Interviewer: What is the target?

Designer: A GCN5-like N-acetyltransferase from Halodesulfurarchaeum, or possibly one domain of it. The site combines a helical surface bearing aromatic residues and a methionine with neighbouring strands and loops.

Interviewer: The target sequence is: MDIRDATTSDIESIRAVAEAAWRADYPDTLSADTIESGVAHWYGDPVVEMELSNPGTELLVALRDGEIVGFVHGHRAGETGTILRLHVDPAHREAGVETALFDAIEEAFTADGADTLRATVLEANDHVTELYRSRGFEQVDTERTTIDSNQYAEAVYERPA

The starting binder, an 83-residue minibinder, is: RYMPELDLNDPQFRELEAALRPILEKLADGEITLDEHNAQSRAAYSAWAAAGGPSEFSAEELKDPEVRDYIISAIVARLRRNQ

Modelled complex:
């Protein structure tokens, strides 16, 4: 399994992973139409290109047998590295992909001087919440976030790097 | 350079977020290019900073391009948390 920086050629695969993960993690929270439009809207070429050019952005992909099976997106600001999204294709979960992605983005943040790791996750996402708790994160806040004009609760987790 | 952590729940930062959100949405909809997004975001920042901005930065600090780009980047990252 290989972890590397995302490129613009990965955008379609990143979108596919995000859609599969959203369907698995948010079946009672987001409608199928909301998932399709939200993924197309926020993981389209211009937005991913913006993220790849944004200072402090980390966007890493995990490959198995030449196929992208997961990604992690985060941002370093000051001494804090924040994991914004971590998604793994449901078919490849519990095969070490989440751990490999988490370890890679933690290393990227700490190499750049972060001493605090932060992670955000919709409260409805039990899968990623369990991952962060198992890695020693503790919830420090709850915030509101908007998807397709509706508001959702987002948990903020923190751990020393 | 060390940059302080931002309290993005501060109402002043929420005002900038509200100004940046439609610009990011235009990029996502394909209505503007990345260069246009960046220019419009910097213009929104300049208007927001001229109206006073948050108390943890002086007016002179808010003019620093590194501070500007840090603040815009942090808020855009927050807007992207929602997907």
């Amino acid at each position: 399994m290989d972890i590397r920086d995302a490129t613009t050629s990965d955008i379609e695969s990143i979108r596919a992973v995000a859609e599969a993960a959203w369907r698995a993690d948010y079946p009672d929270t987001l409608s199928a139409d909301t998932i399709e439009s939200g993924v197309a809207h926020w993981y389209g070429d211009p937005v991913v290109e913006m993220e790849l050019s944004n200072p402090g952005t980390e966007l890493l992909v995990a490959l198995r047998d030449g196929e992208i099976v997961g990604f992690v997106h985060g941002h370093r600001a000051g001494e804090t590295g924040t994991i914004l999204r971590l998604h793994v294709d449901p078919a490849h979960r519990e095969a070490g992909v989440e751990t490999a992605l988490f370890d890679a983005i933690e290393e990227a943040f700490t190499a750049d001087g972060a001493d605090t790791l932060r992670a955000t996750v919709l409260e409805a996402n039990d899968h990623v919440t369990e991952l962060y708790r198992s890695r020693g994160f503790e919830q420090v806040d709850t915030e509101r976030t908007t998807i397709d004009s509706n508001q959702y609760a987002e948990a903020v987790y923190e751990r020393p790097a | 350079r060390y940059m302080p952590e931002l309290d993005l729940n501060d109402p002043q930062f929420r005002e900038l977020e509200a100004a940046l959100r439609p610009i990011l949405e235009k990029l996502a909809d394909g209505e503007i290019t990345l260069d246009e997004h960046n220019a419009q975001s910097r213009a929104a920042y300049s208007a927001w900073a001229a109206a006073g901005g948050p108390s943890e930065f002086s007016a002179e600090e808010l003019k620093d391009p590194e501070v500007r780009d840090y603040i815009i980047s942090a808020i855009v990252a927050r807007l992207r948390r929602n997907q």

How do they meet?

Designer: The binder's first two helices lie against target H41, W42, P46 and M50. Its fourth helix and tail reach target E51, H75 and E154. Every structure and binding outcome here is a prediction, with no measured affinity behind it. Each variant is compared with the reference, the best design so far.

Interviewer: What comes of the binder edits Y2->K and A28->L?

Designer: A predicted loss, so the start remains the reference. A28, in the first helix, rests against target H41, and leucine may be too bulky there. However, the variant has no reliable pose, and the two edits cannot be separated.

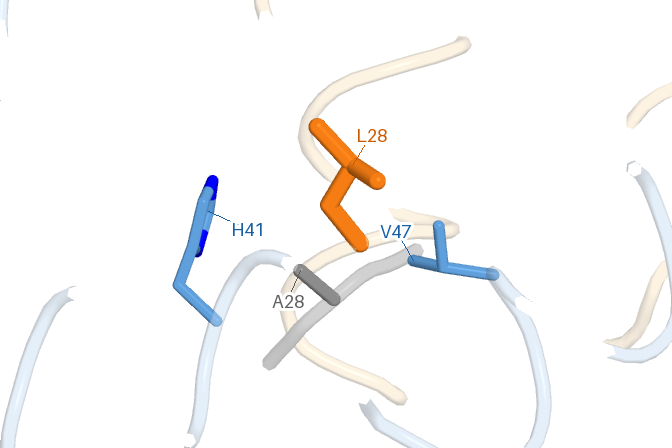
A28->L near target H41 and V47, with the old side chain gray, the new one orange and target residues blue. Here and below, any dashes link polar atoms that lie close in one sampled model; the text follows the consensus of the predictions, so the two can differ.

Interviewer: And Y2->K with E5->D?

Designer: That is a large predicted gain, and both edits enter the reference. In the opening loop, Y2 only grazes target E79 and E5 grazes target R118. Now K2 forms a salt bridge with E79, while D5 hydrogen-bonds to its backbone. The pose shifts, and binder Y70 bonds to target G78's backbone. The pair plausibly anchors this loop.

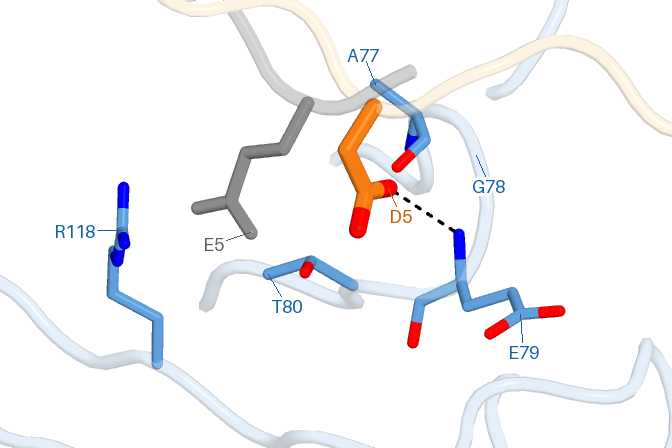
E5->D near target G78, E79 and R118.

Interviewer: What about D35->E, in the second helix?

Designer: Predicted binding is essentially unchanged, so D35 stays. Neither acid keeps a steady contact with the target, although binder S73 picks up contact with target P55.

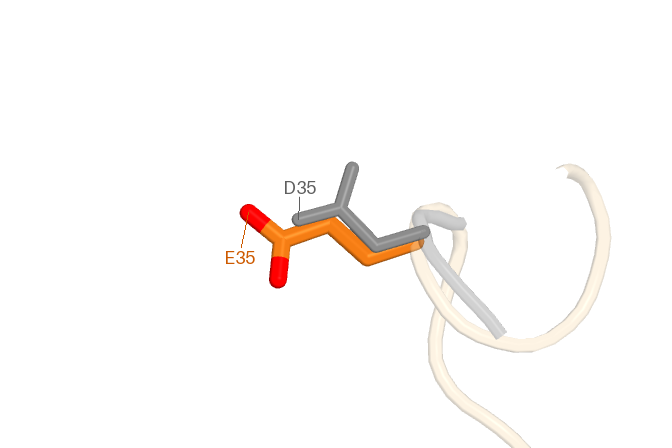
D35->E, with no target residue close enough to be drawn.

Interviewer: What does S73->T do in the fourth helix?

Designer: It brings a predicted loss and is dropped. Serine hydrogen-bonds to target H75, whereas threonine merely brushes H75 and N54. Its extra methyl may keep the hydroxyl from settling into place.

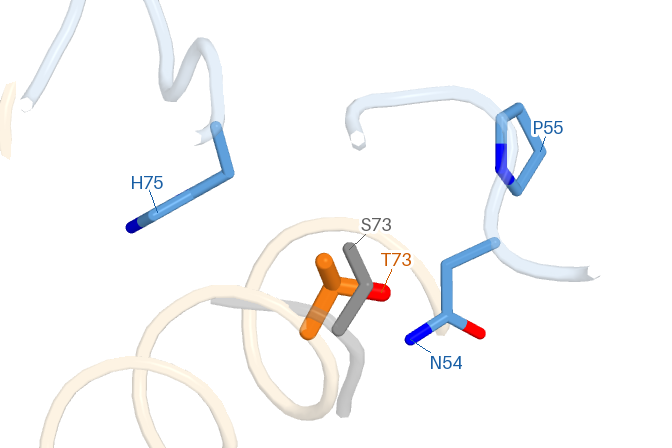
S73->T near target N54, P55 and H75.

Interviewer: Suppose E25->R, D29->G and R80->K come together?

Designer: The predicted loss is large, with no dependable pose, and none is kept. In the reference, the first helix's E25 lies against target W42 and D29 bonds to target H41. R80, in the fourth helix, contacts W42, bonds to its backbone and pairs with target E51. Lysine keeps the charge but lacks arginine's broad hydrogen-bonding group, though any of the three edits could be responsible.

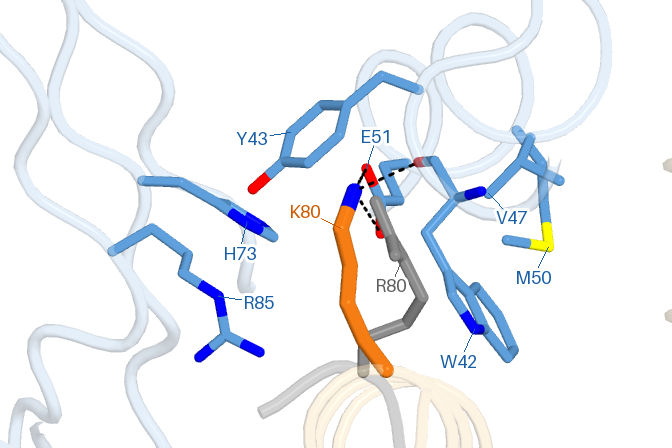
R80->K near target W42, E51 and R85.

Interviewer: How does H37->F fare?

Designer: It gives a predicted gain and joins the reference. This second-helix histidine hardly reaches target M50, while phenylalanine packs against it. A nonpolar ring is a natural partner for methionine's sulfur-containing chain, which probably explains the gain.

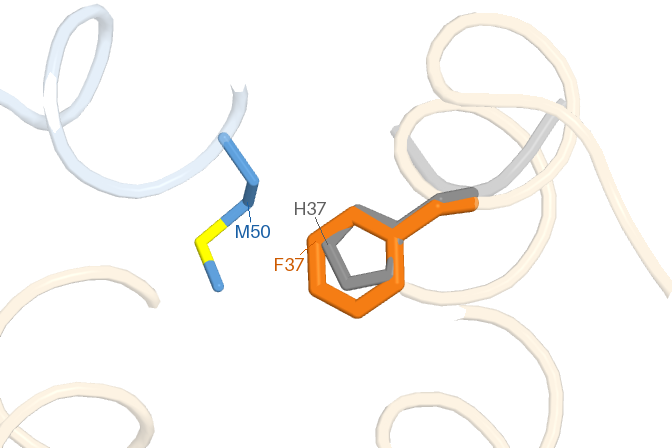
H37->F beside target M50.

Interviewer: What happens with S73->G and N82->Y?

Designer: The pair earns a predicted gain and is carried forward. S73 gives up its bonds to target H75 and the P55 backbone, and glycine bonds through its own backbone to target N54. In the tail, N82's bond to target E154 gives way to tyrosine lying against target T145. Binder R80 and Q83 also lose contacts, so the contacts don't readily explain the gain, and neither edit can claim it alone.

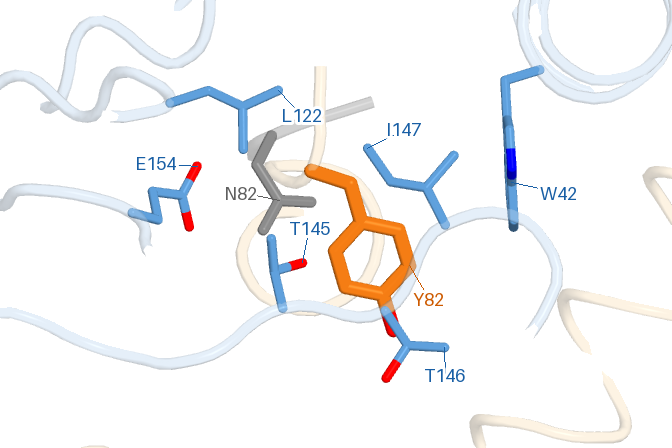
N82->Y near target T145, I147 and E154.

Interviewer: And the combination of E25->I, L27->K and G73->L?

Designer: A large predicted loss, leaving the reference as it is. No trustworthy pose emerges. Isoleucine cannot reproduce E25's hydrogen bond to target H41. Lysine puts a charge where L27 covers nonpolar target P46 and M50, and leucine adds bulk where G73 approaches target N54. Each is a plausible cause.

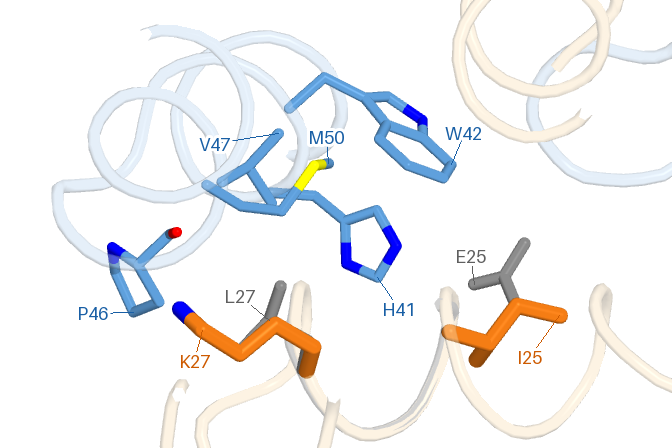
L27->K and E25->I near target H41, W42, P46 and M50, with the variant laid onto the reference pose.

Interviewer: What about S41->T, E56->Q and Y82->G?

Designer: Together they yield a predicted gain and become the reference. Binder positions 41, in the second helix, and 56, in a loop, have no lasting target contact before or after. G82 trades tyrosine's packing on target T145 for a backbone bond to target E154. Binder R78 now pairs with target E143, and binder Q83 bonds to T145 and the T146 backbone, though D5 and R80 lose some packing. Glycine may let the tail settle along the strands, but its effect isn't isolated.

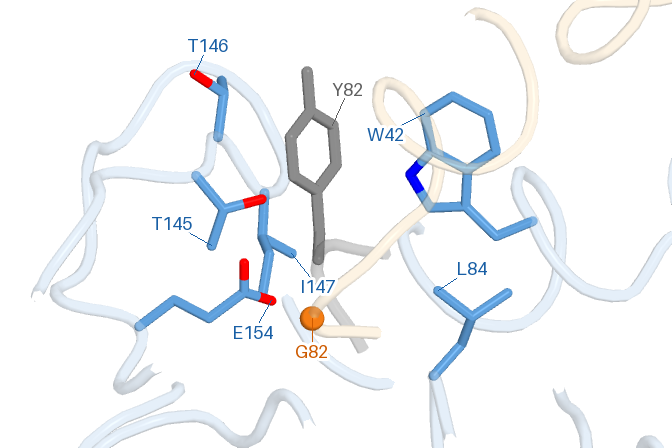
Y82->G near target T145, T146 and E154.

Interviewer: Where do E25->V and F37->D lead?

Designer: To a large predicted loss, so both are discarded. Valine loses E25's bond to target H41 and scarcely touches target W42. Aspartate surrenders F37's packing on target M50, offering a charge to a greasy surface. Binder R81 and Q83 also lose bonds to target T145, suggesting that the disturbance reaches the tail.

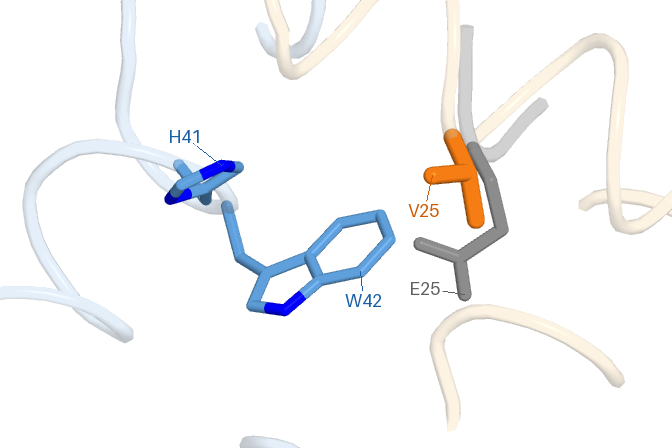
E25->V near target H41 and W42.

Interviewer: And P4->A with D29->E?

Designer: The prediction holds level, and the reference stands. In the opening loop, proline and alanine both just skim target G78. E29 rests against target H41 instead of hydrogen-bonding as D29 does, so that bond appears dispensable here.

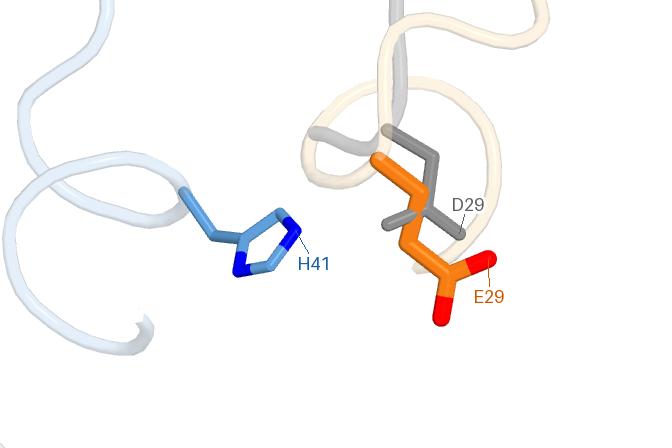
D29->E beside target H41.

Interviewer: How about A28->H and R78->Y?

Designer: They produce a predicted loss and are left behind. H28 bonds to target H41 and reaches target V47, but gives up alanine's contact with target W42. Binder L24 also loses W42, and D29 loses its H41 bond, so the larger ring may displace the helix. Meanwhile, tyrosine forfeits R78's salt bridge from the fourth helix to target E143, with no steady replacement. Either edit could account for the result.

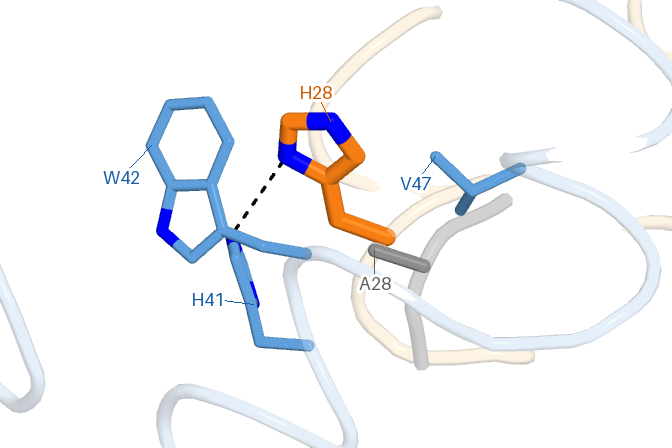
A28->H near target H41, W42 and V47.

Interviewer: What does L34->N change?

Designer: Little in predicted binding, so leucine stays. In the second helix, L34 lies against target E49 and M50, while asparagine bonds to target P46's backbone. The polar contact apparently offsets the lost packing.

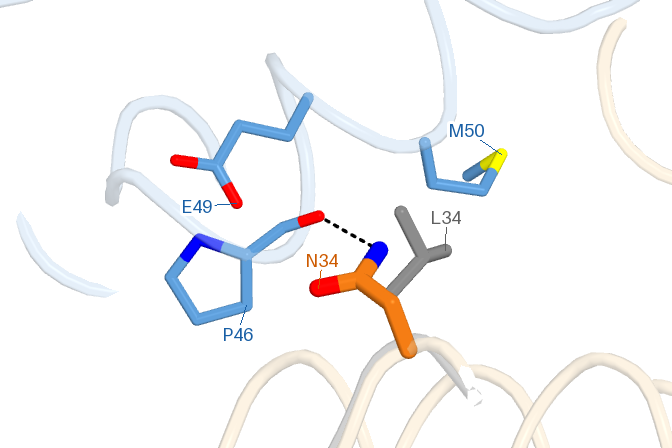
L34->N near target P46, E49 and M50.

Interviewer: What follows from G73->S and G82->F?

Designer: A predicted loss, and both glycines remain. Serine swaps the backbone bond with target N54 for bonds to target H75 and the P55 backbone. Phenylalanine touches target W22, W42, T145 and I147, and its backbone bonds to target R85 rather than E154. But binder Q83 loses its bonds to target Y43, T145 and T146. The ring may gain its contacts at its neighbour's expense, though serine could contribute too.

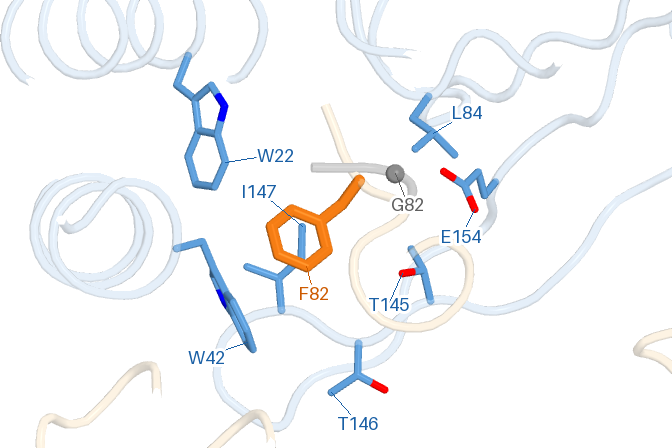
G82->F near target W22, W42, T145 and I147.

Interviewer: And G73->T with R80->E?

Designer: The pair suffers a large predicted loss and is not kept. Threonine rests against target N54 without glycine's backbone bond. E80 keeps a backbone bond to target R85, but loses arginine's hold on target W42 and puts a negative charge beside target E51, replacing a salt bridge. Repulsion is a likely contributor, although threonine at 73 is also unfavorable on its own in an earlier variant.

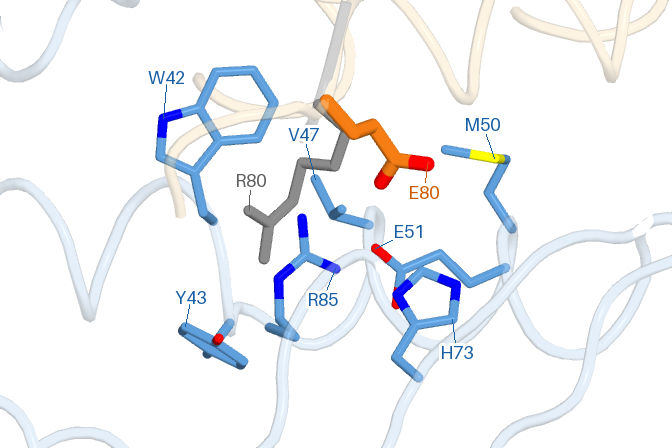
R80->E near target W42, E51 and R85.

Interviewer: Which design is best overall?

Designer: The one carrying Y2->K, E5->D, H37->F, S41->T, E56->Q, S73->G and N82->G. It shows a large predicted gain over the start, with a confidently modelled interface.

Its sequence is: RKMPDLDLNDPQFRELEAALRPILEKLADGEITLDEFNAQTRAAYSAWAAAGGPSQFSAEELKDPEVRDYIIGAIVARLRRGQ

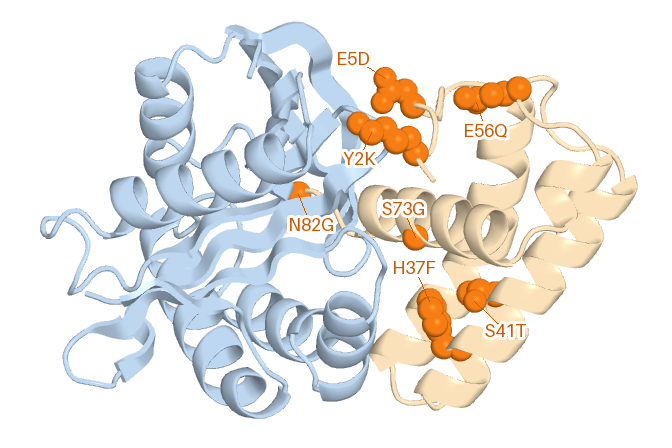
The final complex, with the target pale blue, the binder pale orange and side chains that differ from the start as orange spheres.

Interviewer: What does this target want from a binder?

Designer: The predictions favor nonpolar cover for target M50, from binder L27, V76 and especially an aromatic F37. Around target H41 and W42, they favor binder L24, a hydrogen-bonding E25 and a small A28. Arginines at binder 78, 80 and 81 meet the target's acidic E143, E51 and E154. Glycines at binder 73 and 82 allow backbone bonds, with polar Q83 reaching target T145 and T146. K2 and D5 are favored as a pair, although only D5 retains a clear contact with target E79 in the final model.

Binder positions 4, 29, 34 and 35 tolerate the substitutions tried. The predictions argue against threonine at 73 and, less certainly because those edits come in combinations, against bulk at 28, charge facing target M50, and replacing E25 or R80, especially with an acid facing target E51.